# Designing a minibinder against a phage tail protein

The target is a phage tail protein from Nitrosomonadales.

Target sequence: MLTDLVLARITSQVSGLGSTGIAANLAAIKRGTTKFPAVFVVPKNRRGTGNRYMTGVVAQKREVRIQIVMAVRNISGVTGSKAITDIEQLYDLIDGALFGYCPSADHDPMMLESGQMIELRDGECWWVDEYVTAFDRRV

Starting binder sequence: GKEVDLAEEFAEMKELFKERRAFMERVFSRPDGGEMTPEDQEELRELRRRLRRIFKRIREKVEAAS

Folding the sequences together gives this model.
């Protein structure tokens, strides 16, 4: 599974992570987050499956999207600025791990499609990147 | 605590990530499988510097609101 390959890449390249895993949505991530910094991989829309009754040789690329959800908590000091520093550092580590990374010999390099800070509250900062890759599958 | 308005920074991030996506598409669509030239490496460094500047402004706004 693409999500397993990406999570394994992240955990092999980035040390000091607390909670990690594969999750279906943000609510599941928050239930599964017990230690910060946290990183979760979320599968997103998939296009072009190999079992859509295609006849003949299958030679199409299949786009696969995933999200990387990152969270930090830093309650030192009186502002959220320490959490901002921490999420920037985590983002940089994830960016370094995934920039140009091919999850398998059959995948294109991962391309970062978007990044967004989704929460900054109570010393916690949450960030989501969305990546896309393509898979050239032959039967 | 005080509310911080980050709408401008988020809009700048959105535009920056569009530029980064375009950069990645140019590099990885080439026949050599995305081997980066020195010019590509400098462009990536500049994209990363721009993001660091946005983070710096966010930190400054958060600190000023404390």

Every structure and every effect on binding described here is a computed estimate, not a laboratory measurement.

## 1. Positions 55 and 59

Problem: In the binder's second helix, Phe55 lies against the target's Glu88 and Trp127, while Arg59 touches Ile84 and Thr85 and pairs with Glu88. What happens with serine in place of Phe55 and tryptophan in place of Arg59?

Solution: Predicted binding is far weaker, and the binder cannot be placed reliably. Losing the aromatic ring, the salt bridge or both could explain it. The start remains the parent sequence, the base for further mutations.

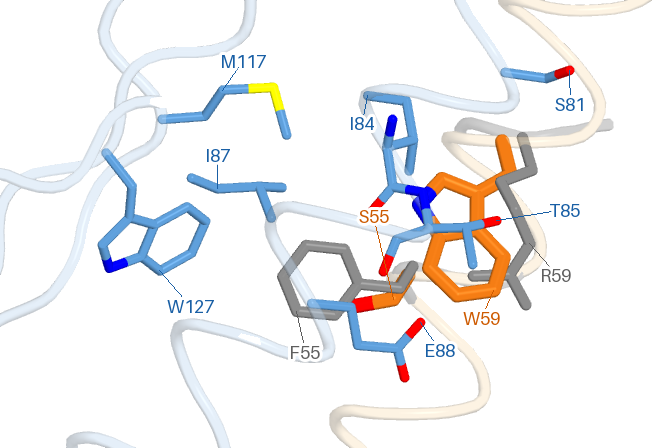
Serine 55 and tryptophan 59 (orange) overlaid on the parent's pose, with old side chains in gray and target residues, including Glu88 and Trp127, in blue. In every panel, a dashed line is a polar contact in that particular model; the text goes by what most predictions agree on, which may be fewer bonds.

## 2. Position 51

Problem: Leu51, in the same helix, touches the target's Tyr91. How does methionine in its place fare?

Solution: Predicted affinity rises, and the mutation is kept. Met51 touches both Tyr91 and Trp127, probably because its longer, flexible chain can span the two rings. The binder's Phe55 also gains Tyr91, while its Phe17 loses Trp127.

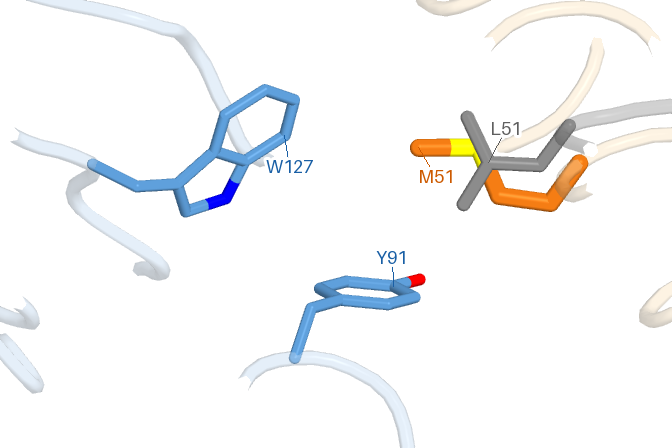
Methionine in place of Leu51, beside the target's Tyr91 and Trp127.

## 3. Positions 55 and 58

Problem: The binder's Phe55 now meets the target's Glu88, Tyr91 and Trp127, and Ile58 meets Ile84. What follows from leucine in place of Phe55 and glycine in place of Ile58?

Solution: The design comes out far behind in the prediction, with no dependable bound arrangement, and is dropped. Both mutations remove hydrophobic bulk, and glycine may also loosen the helix.

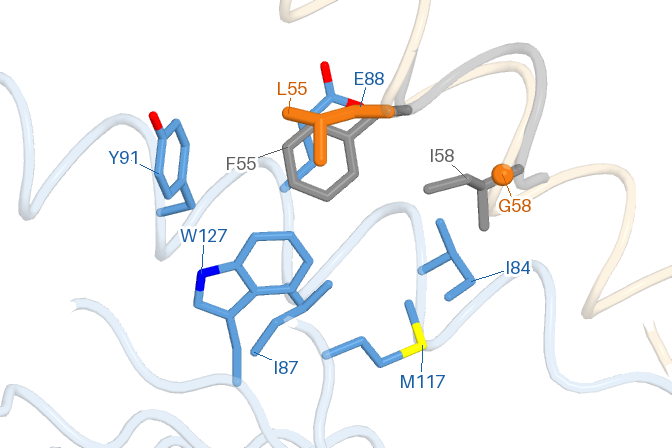
Leucine 55 and glycine 58 overlaid on the parent's pose, near the target's Ile84, Tyr91 and Trp127.

## 4. Position 58

Problem: What about methionine in place of the binder's Ile58, which rests on the target's Ile84?

Solution: Predicted binding is about the same, so the parent sequence stays. Met58 trades Ile84 for Met117 and Trp127, and the binder's Val62 picks up Ile84. One hydrophobic arrangement seems as good as the other.

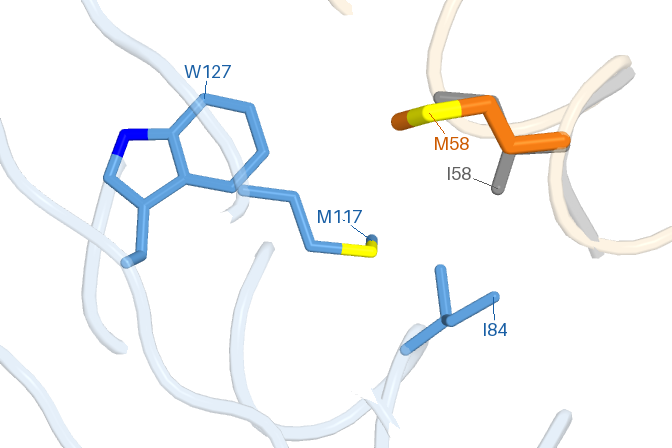
Methionine in place of Ile58, with the target's Ile84, Met117 and Trp127.

## 5. Positions 20 and 28

Problem: In the binder's first helix, Arg20 pairs with the target's Asp95 and touches Leu112, while Phe28 covers Phe99, Gly100 and Pro109. What do lysine in place of Arg20 and histidine in place of Phe28 do?

Solution: Predicted affinity hardly moves, and neither is kept. Lys20 retains the salt bridge and touches Phe99, while His28 holds only Pro109. Preserving the positive charge may be what makes lysine tolerable.

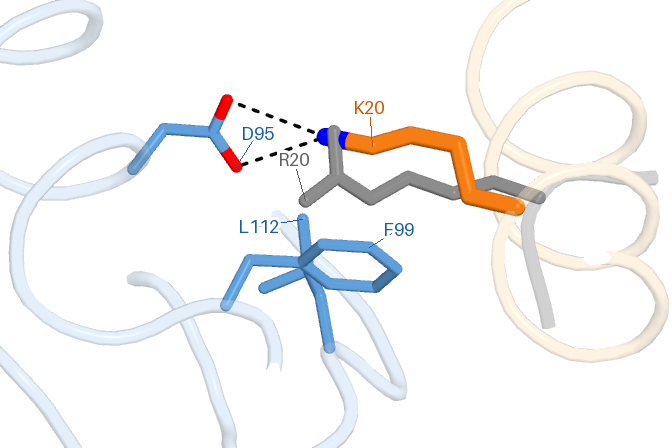
Lysine in place of Arg20, near the target's Asp95, Phe99 and Leu112.

## 6. Positions 17 and 62

Problem: The binder's Phe17 lies along the target's strand at Leu112, Ser114 and Gly115, and Val62 touches Gly80 and Leu120. What results from asparagine in place of Phe17 and leucine in place of Val62?

Solution: The design is much less likely to bind, by the model, and is set aside. Asn17 hydrogen-bonds to the backbone of Gly115 but gives up the ring's packing, while Leu62 meets Thr79, Ser81 and Leu120. The missing ring is a plausible cause, though leucine may contribute.

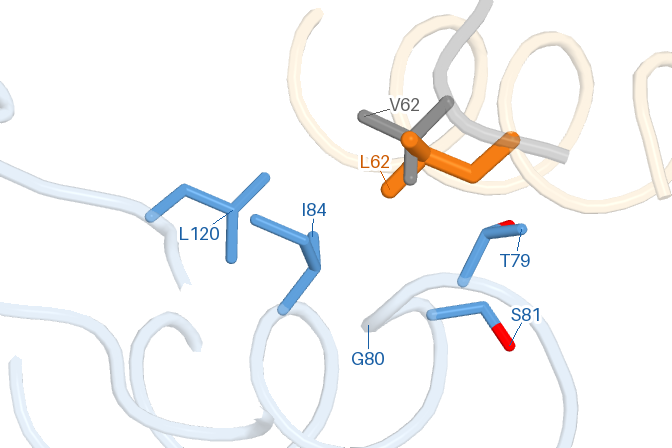
Leucine in place of Val62, among the target's Thr79, Ser81 and Leu120.

## 7. Positions 6 and 58

Problem: Leu6, in the binder's opening loop, has no lasting target contact, and Ile58 touches the target's Ile84. What changes with phenylalanine in place of Leu6 and leucine in place of Ile58?

Solution: The design is predicted to bind more tightly and becomes the parent sequence. Phe6 reaches Met117, and Leu58 keeps Ile84 while adding Trp127. Wider hydrophobic coverage probably helps, but neither mutation can be credited alone.

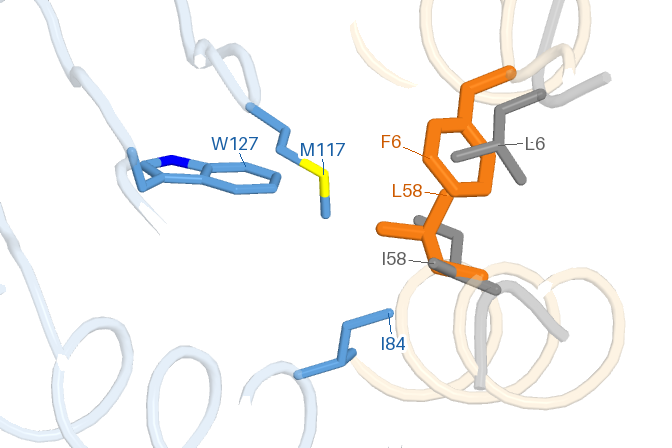
Phenylalanine 6 and leucine 58, with the target's Ile84, Met117 and Trp127.

## 8. Positions 44 and 66

Problem: The binder's Leu44 touches the target's Phe99, and its terminal Ser66 touches Thr79. How do isoleucine in place of Leu44 and leucine in place of Ser66 compare?

Solution: The prediction is essentially level, and the parent sequence stands. Ile44 still meets Phe99, while Leu66 finds no stable partner, suggesting that the terminal contact matters little.

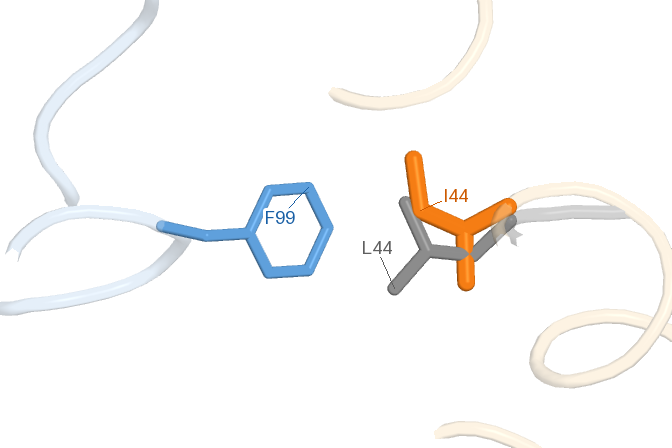
Isoleucine in place of Leu44, beside the target's Phe99.

## 9. Position 20

Problem: The binder's Arg20 now pairs with the target's Asp95 and leans on Phe99. What does proline in its place do?

Solution: Predicted affinity falls sharply, and the mutation is discarded. Pro20 touches Phe99 but cannot form the salt bridge. Lacking a backbone amide hydrogen, it probably disturbs the helix too.

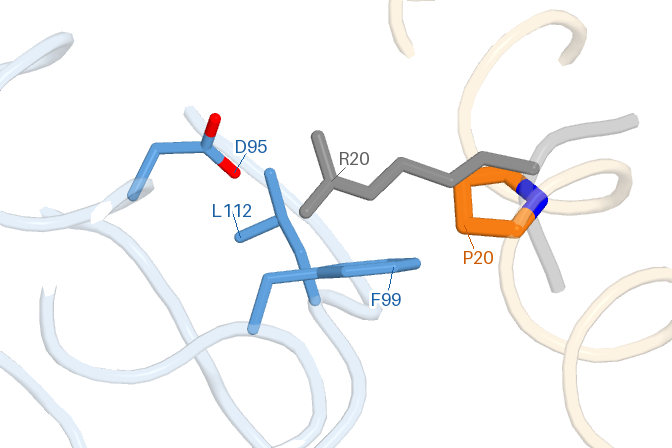
Proline in place of Arg20, near the target's Asp95 and Phe99.

## 10. Position 55

Problem: The binder's Phe55 contacts the target's Glu88, Tyr91 and Trp127. What is the effect of valine in its place?

Solution: Predicted binding is much weaker, with no trustworthy placement, so phenylalanine stays. This single mutation shows that the position matters by itself. Valine is probably too short to fill the space, and it suits helices less well.

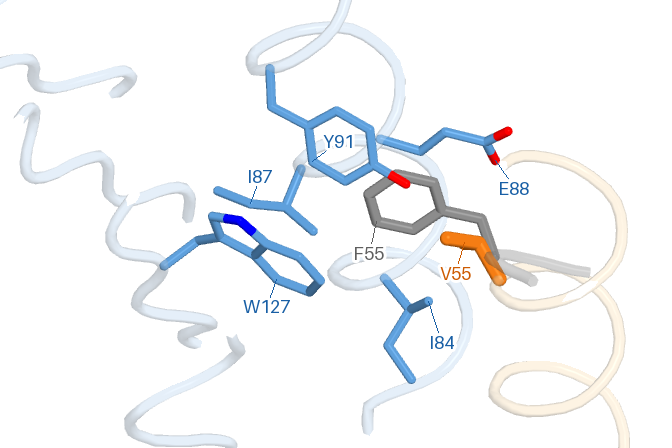
Valine in place of Phe55, with the target's Glu88, Tyr91 and Trp127.

## 11. Position 58

Problem: The binder's Leu58 sits against the target's Ile84 and Trp127. How does proline in its place fare?

Solution: By the model, the design is far less likely to bind, and it is not kept. No convincing complex emerges. Proline presumably distorts the helix carrying Phe55 and Arg59, besides removing leucine's packing.

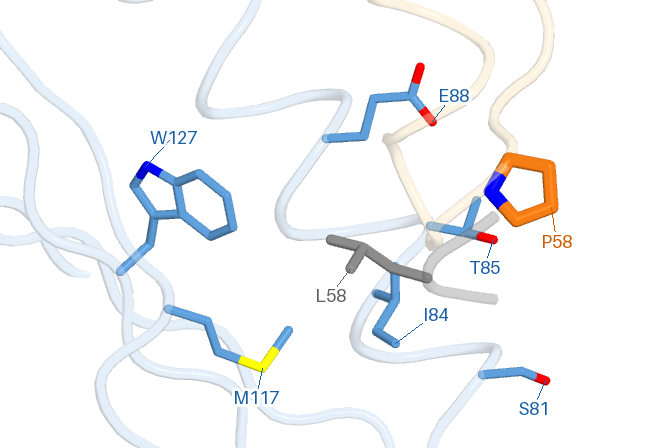
Proline in place of Leu58, overlaid on the parent's pose near the target's Ile84 and Trp127.

## 12. Positions 17 and 20

Problem: The binder's Phe17 runs along the target from Leu112 to Gly115, and Arg20 meets Asp95 and Phe99. What comes of tyrosine in place of Phe17 and glutamine in place of Arg20?

Solution: The design comes out behind in the prediction and is dropped. Tyr17 preserves the strand contacts, but Gln20 keeps only Phe99, and the binder's Met51 loses Trp127. The missing salt bridge is the likelier cause.

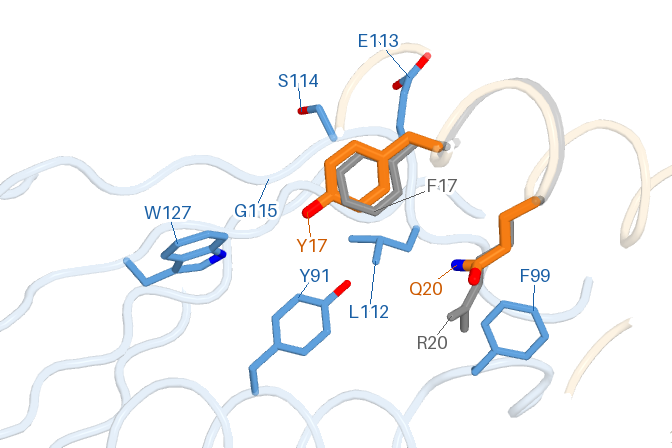
Tyrosine 17 and glutamine 20, with the target's Phe99 and Leu112 to Gly115.

## 13. Positions 10 and 48

Problem: The binder's Phe10 rests on the target's Gln116 and Met117, and Arg48 makes a second salt bridge to Asp95. What happens with leucine in place of Phe10 and glutamine in place of Arg48?

Solution: The design is predicted to bind more weakly, leaving the parent sequence unchanged. Leu10 only grazes Gln116, and Gln48 scarcely reaches Asp95. Lost packing, lost charge or both may be responsible.

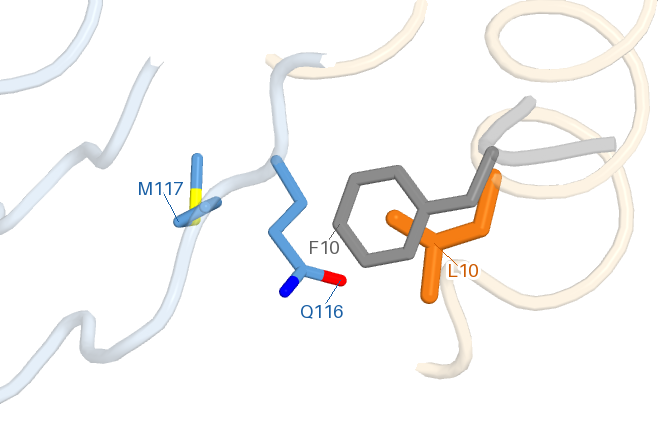
Leucine in place of Phe10, near the target's Gln116 and Met117.

## 14. Positions 17 and 24

Problem: The binder's Phe17 lines the target's strand from Leu112 to Gly115, and Met24 touches Phe99 and Met111. What about tyrosine in place of Phe17 with glutamine in place of Met24?

Solution: Predicted binding is stronger, and both mutations are carried forward. Tyr17 keeps most of the packing and hydrogen-bonds to Trp127 and Asp129. Gln24 touches Met111 and Leu112 and hydrogen-bonds to the latter's backbone. Adding polar bonds while retaining packing probably helps. Tyrosine made no such bonds in design 12, so its effect may depend on its neighbors.

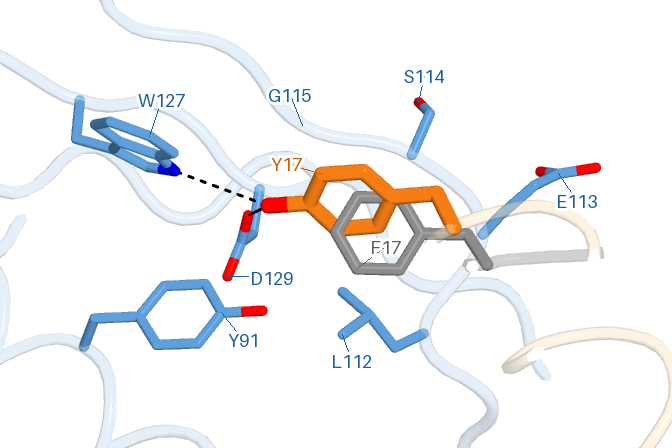
Tyrosine in place of Phe17, with the target's Leu112, Gly115, Trp127 and Asp129.

## 15. Positions 52 and 63

Problem: The binder's Arg52 only brushes the target's Glu88 and Asp92, while Glu63 hydrogen-bonds to Ser81. What follows from glutamine in place of Arg52 and alanine in place of Glu63?

Solution: Predicted affinity is roughly unchanged, and neither is adopted. Gln52 remains marginal, Ala63 just skims Val78, and the binder's Tyr17 loses its bond to Trp127. Neither that bond nor the one to Ser81 appears essential.

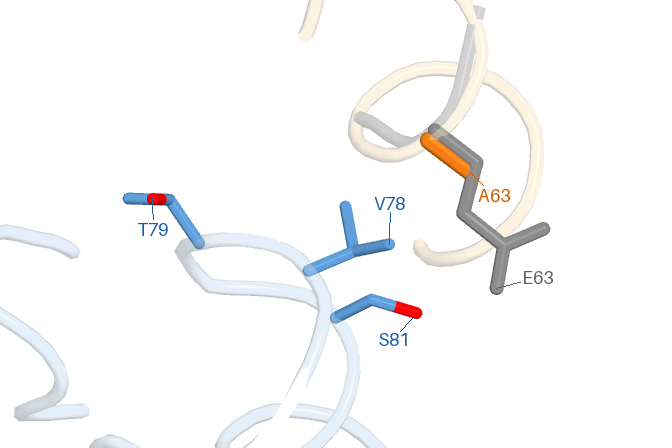
Alanine in place of Glu63, near the target's Val78 and Ser81.

## 16. Positions 17 and 55

Problem: The binder's Tyr17 lies on the target's strand and bonds to Trp127 and Asp129, while Phe55 meets Glu88, Tyr91 and Trp127. What do phenylalanine in place of Tyr17 and tyrosine in place of Phe55 do?

Solution: The design lands far behind in the prediction, cannot be positioned with confidence, and is dropped. Earlier parent sequences tolerated Phe17, so suspicion falls on Tyr55, whose hydroxyl may crowd the site, though it is not tested alone.

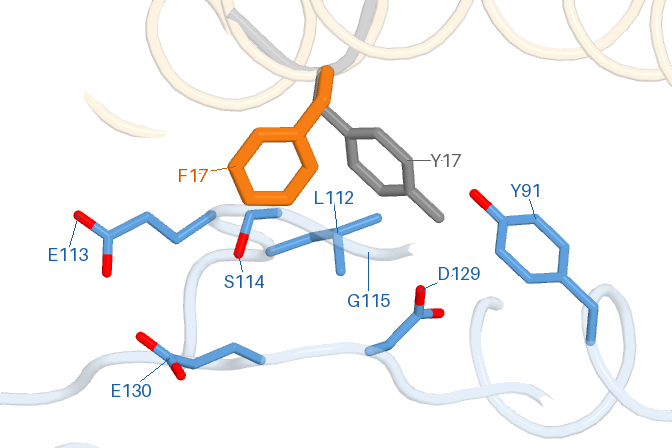
Phenylalanine in place of Tyr17, overlaid on the parent's pose near the target's Leu112, Gly115 and Asp129.

## What the predictions favor

Design 14 is the best overall, carrying Phe6, Tyr17, Gln24, Met51 and Leu58. Its modelled interface is confident, and its predicted binding is far stronger than the start's.

Final binder sequence: GKEVDFAEEFAEMKELYKERRAFQERVFSRPDGGEMTPEDQEELRELRRRMRRIFKRLREKVEAAS

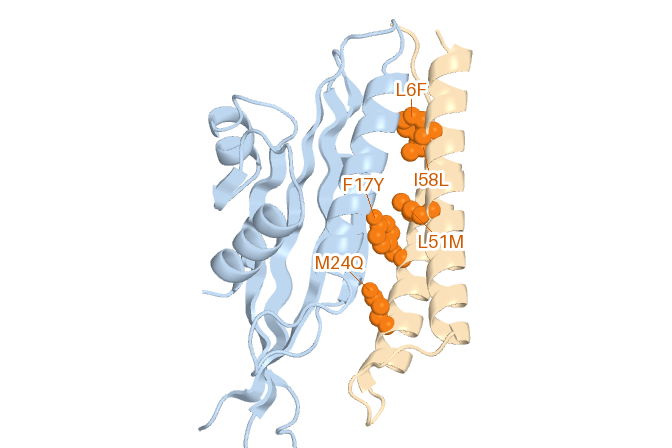
The whole final complex, with the target in pale blue, the binder in pale orange and side chains that differ from the start as orange spheres.

The predictions favor broad hydrophobic coverage of the target's Ile84, Tyr91, Met117 and Trp127. On the binder, that means phenylalanine at 55, methionine at 51, a sizeable aliphatic residue at 58, and probably rings at 6 and 10. Along the target's strand from Leu112 to Gly115, they favor an aromatic residue at binder position 17, best as tyrosine together with glutamine at 24.

Positive side chains at binder positions 20 and 48 appear to suit the target's Asp95, as Arg59 does Glu88, though these charges are never tested in isolation from other changes in the sequence or backbone. Binder positions 28, 44, 52, 63 and 66 tolerate the substitutions tried. The predictions argue against proline within either helix, against removing the ring at 17 or the salt bridges, and above all against replacing Phe55, since every design that does so fares far worse.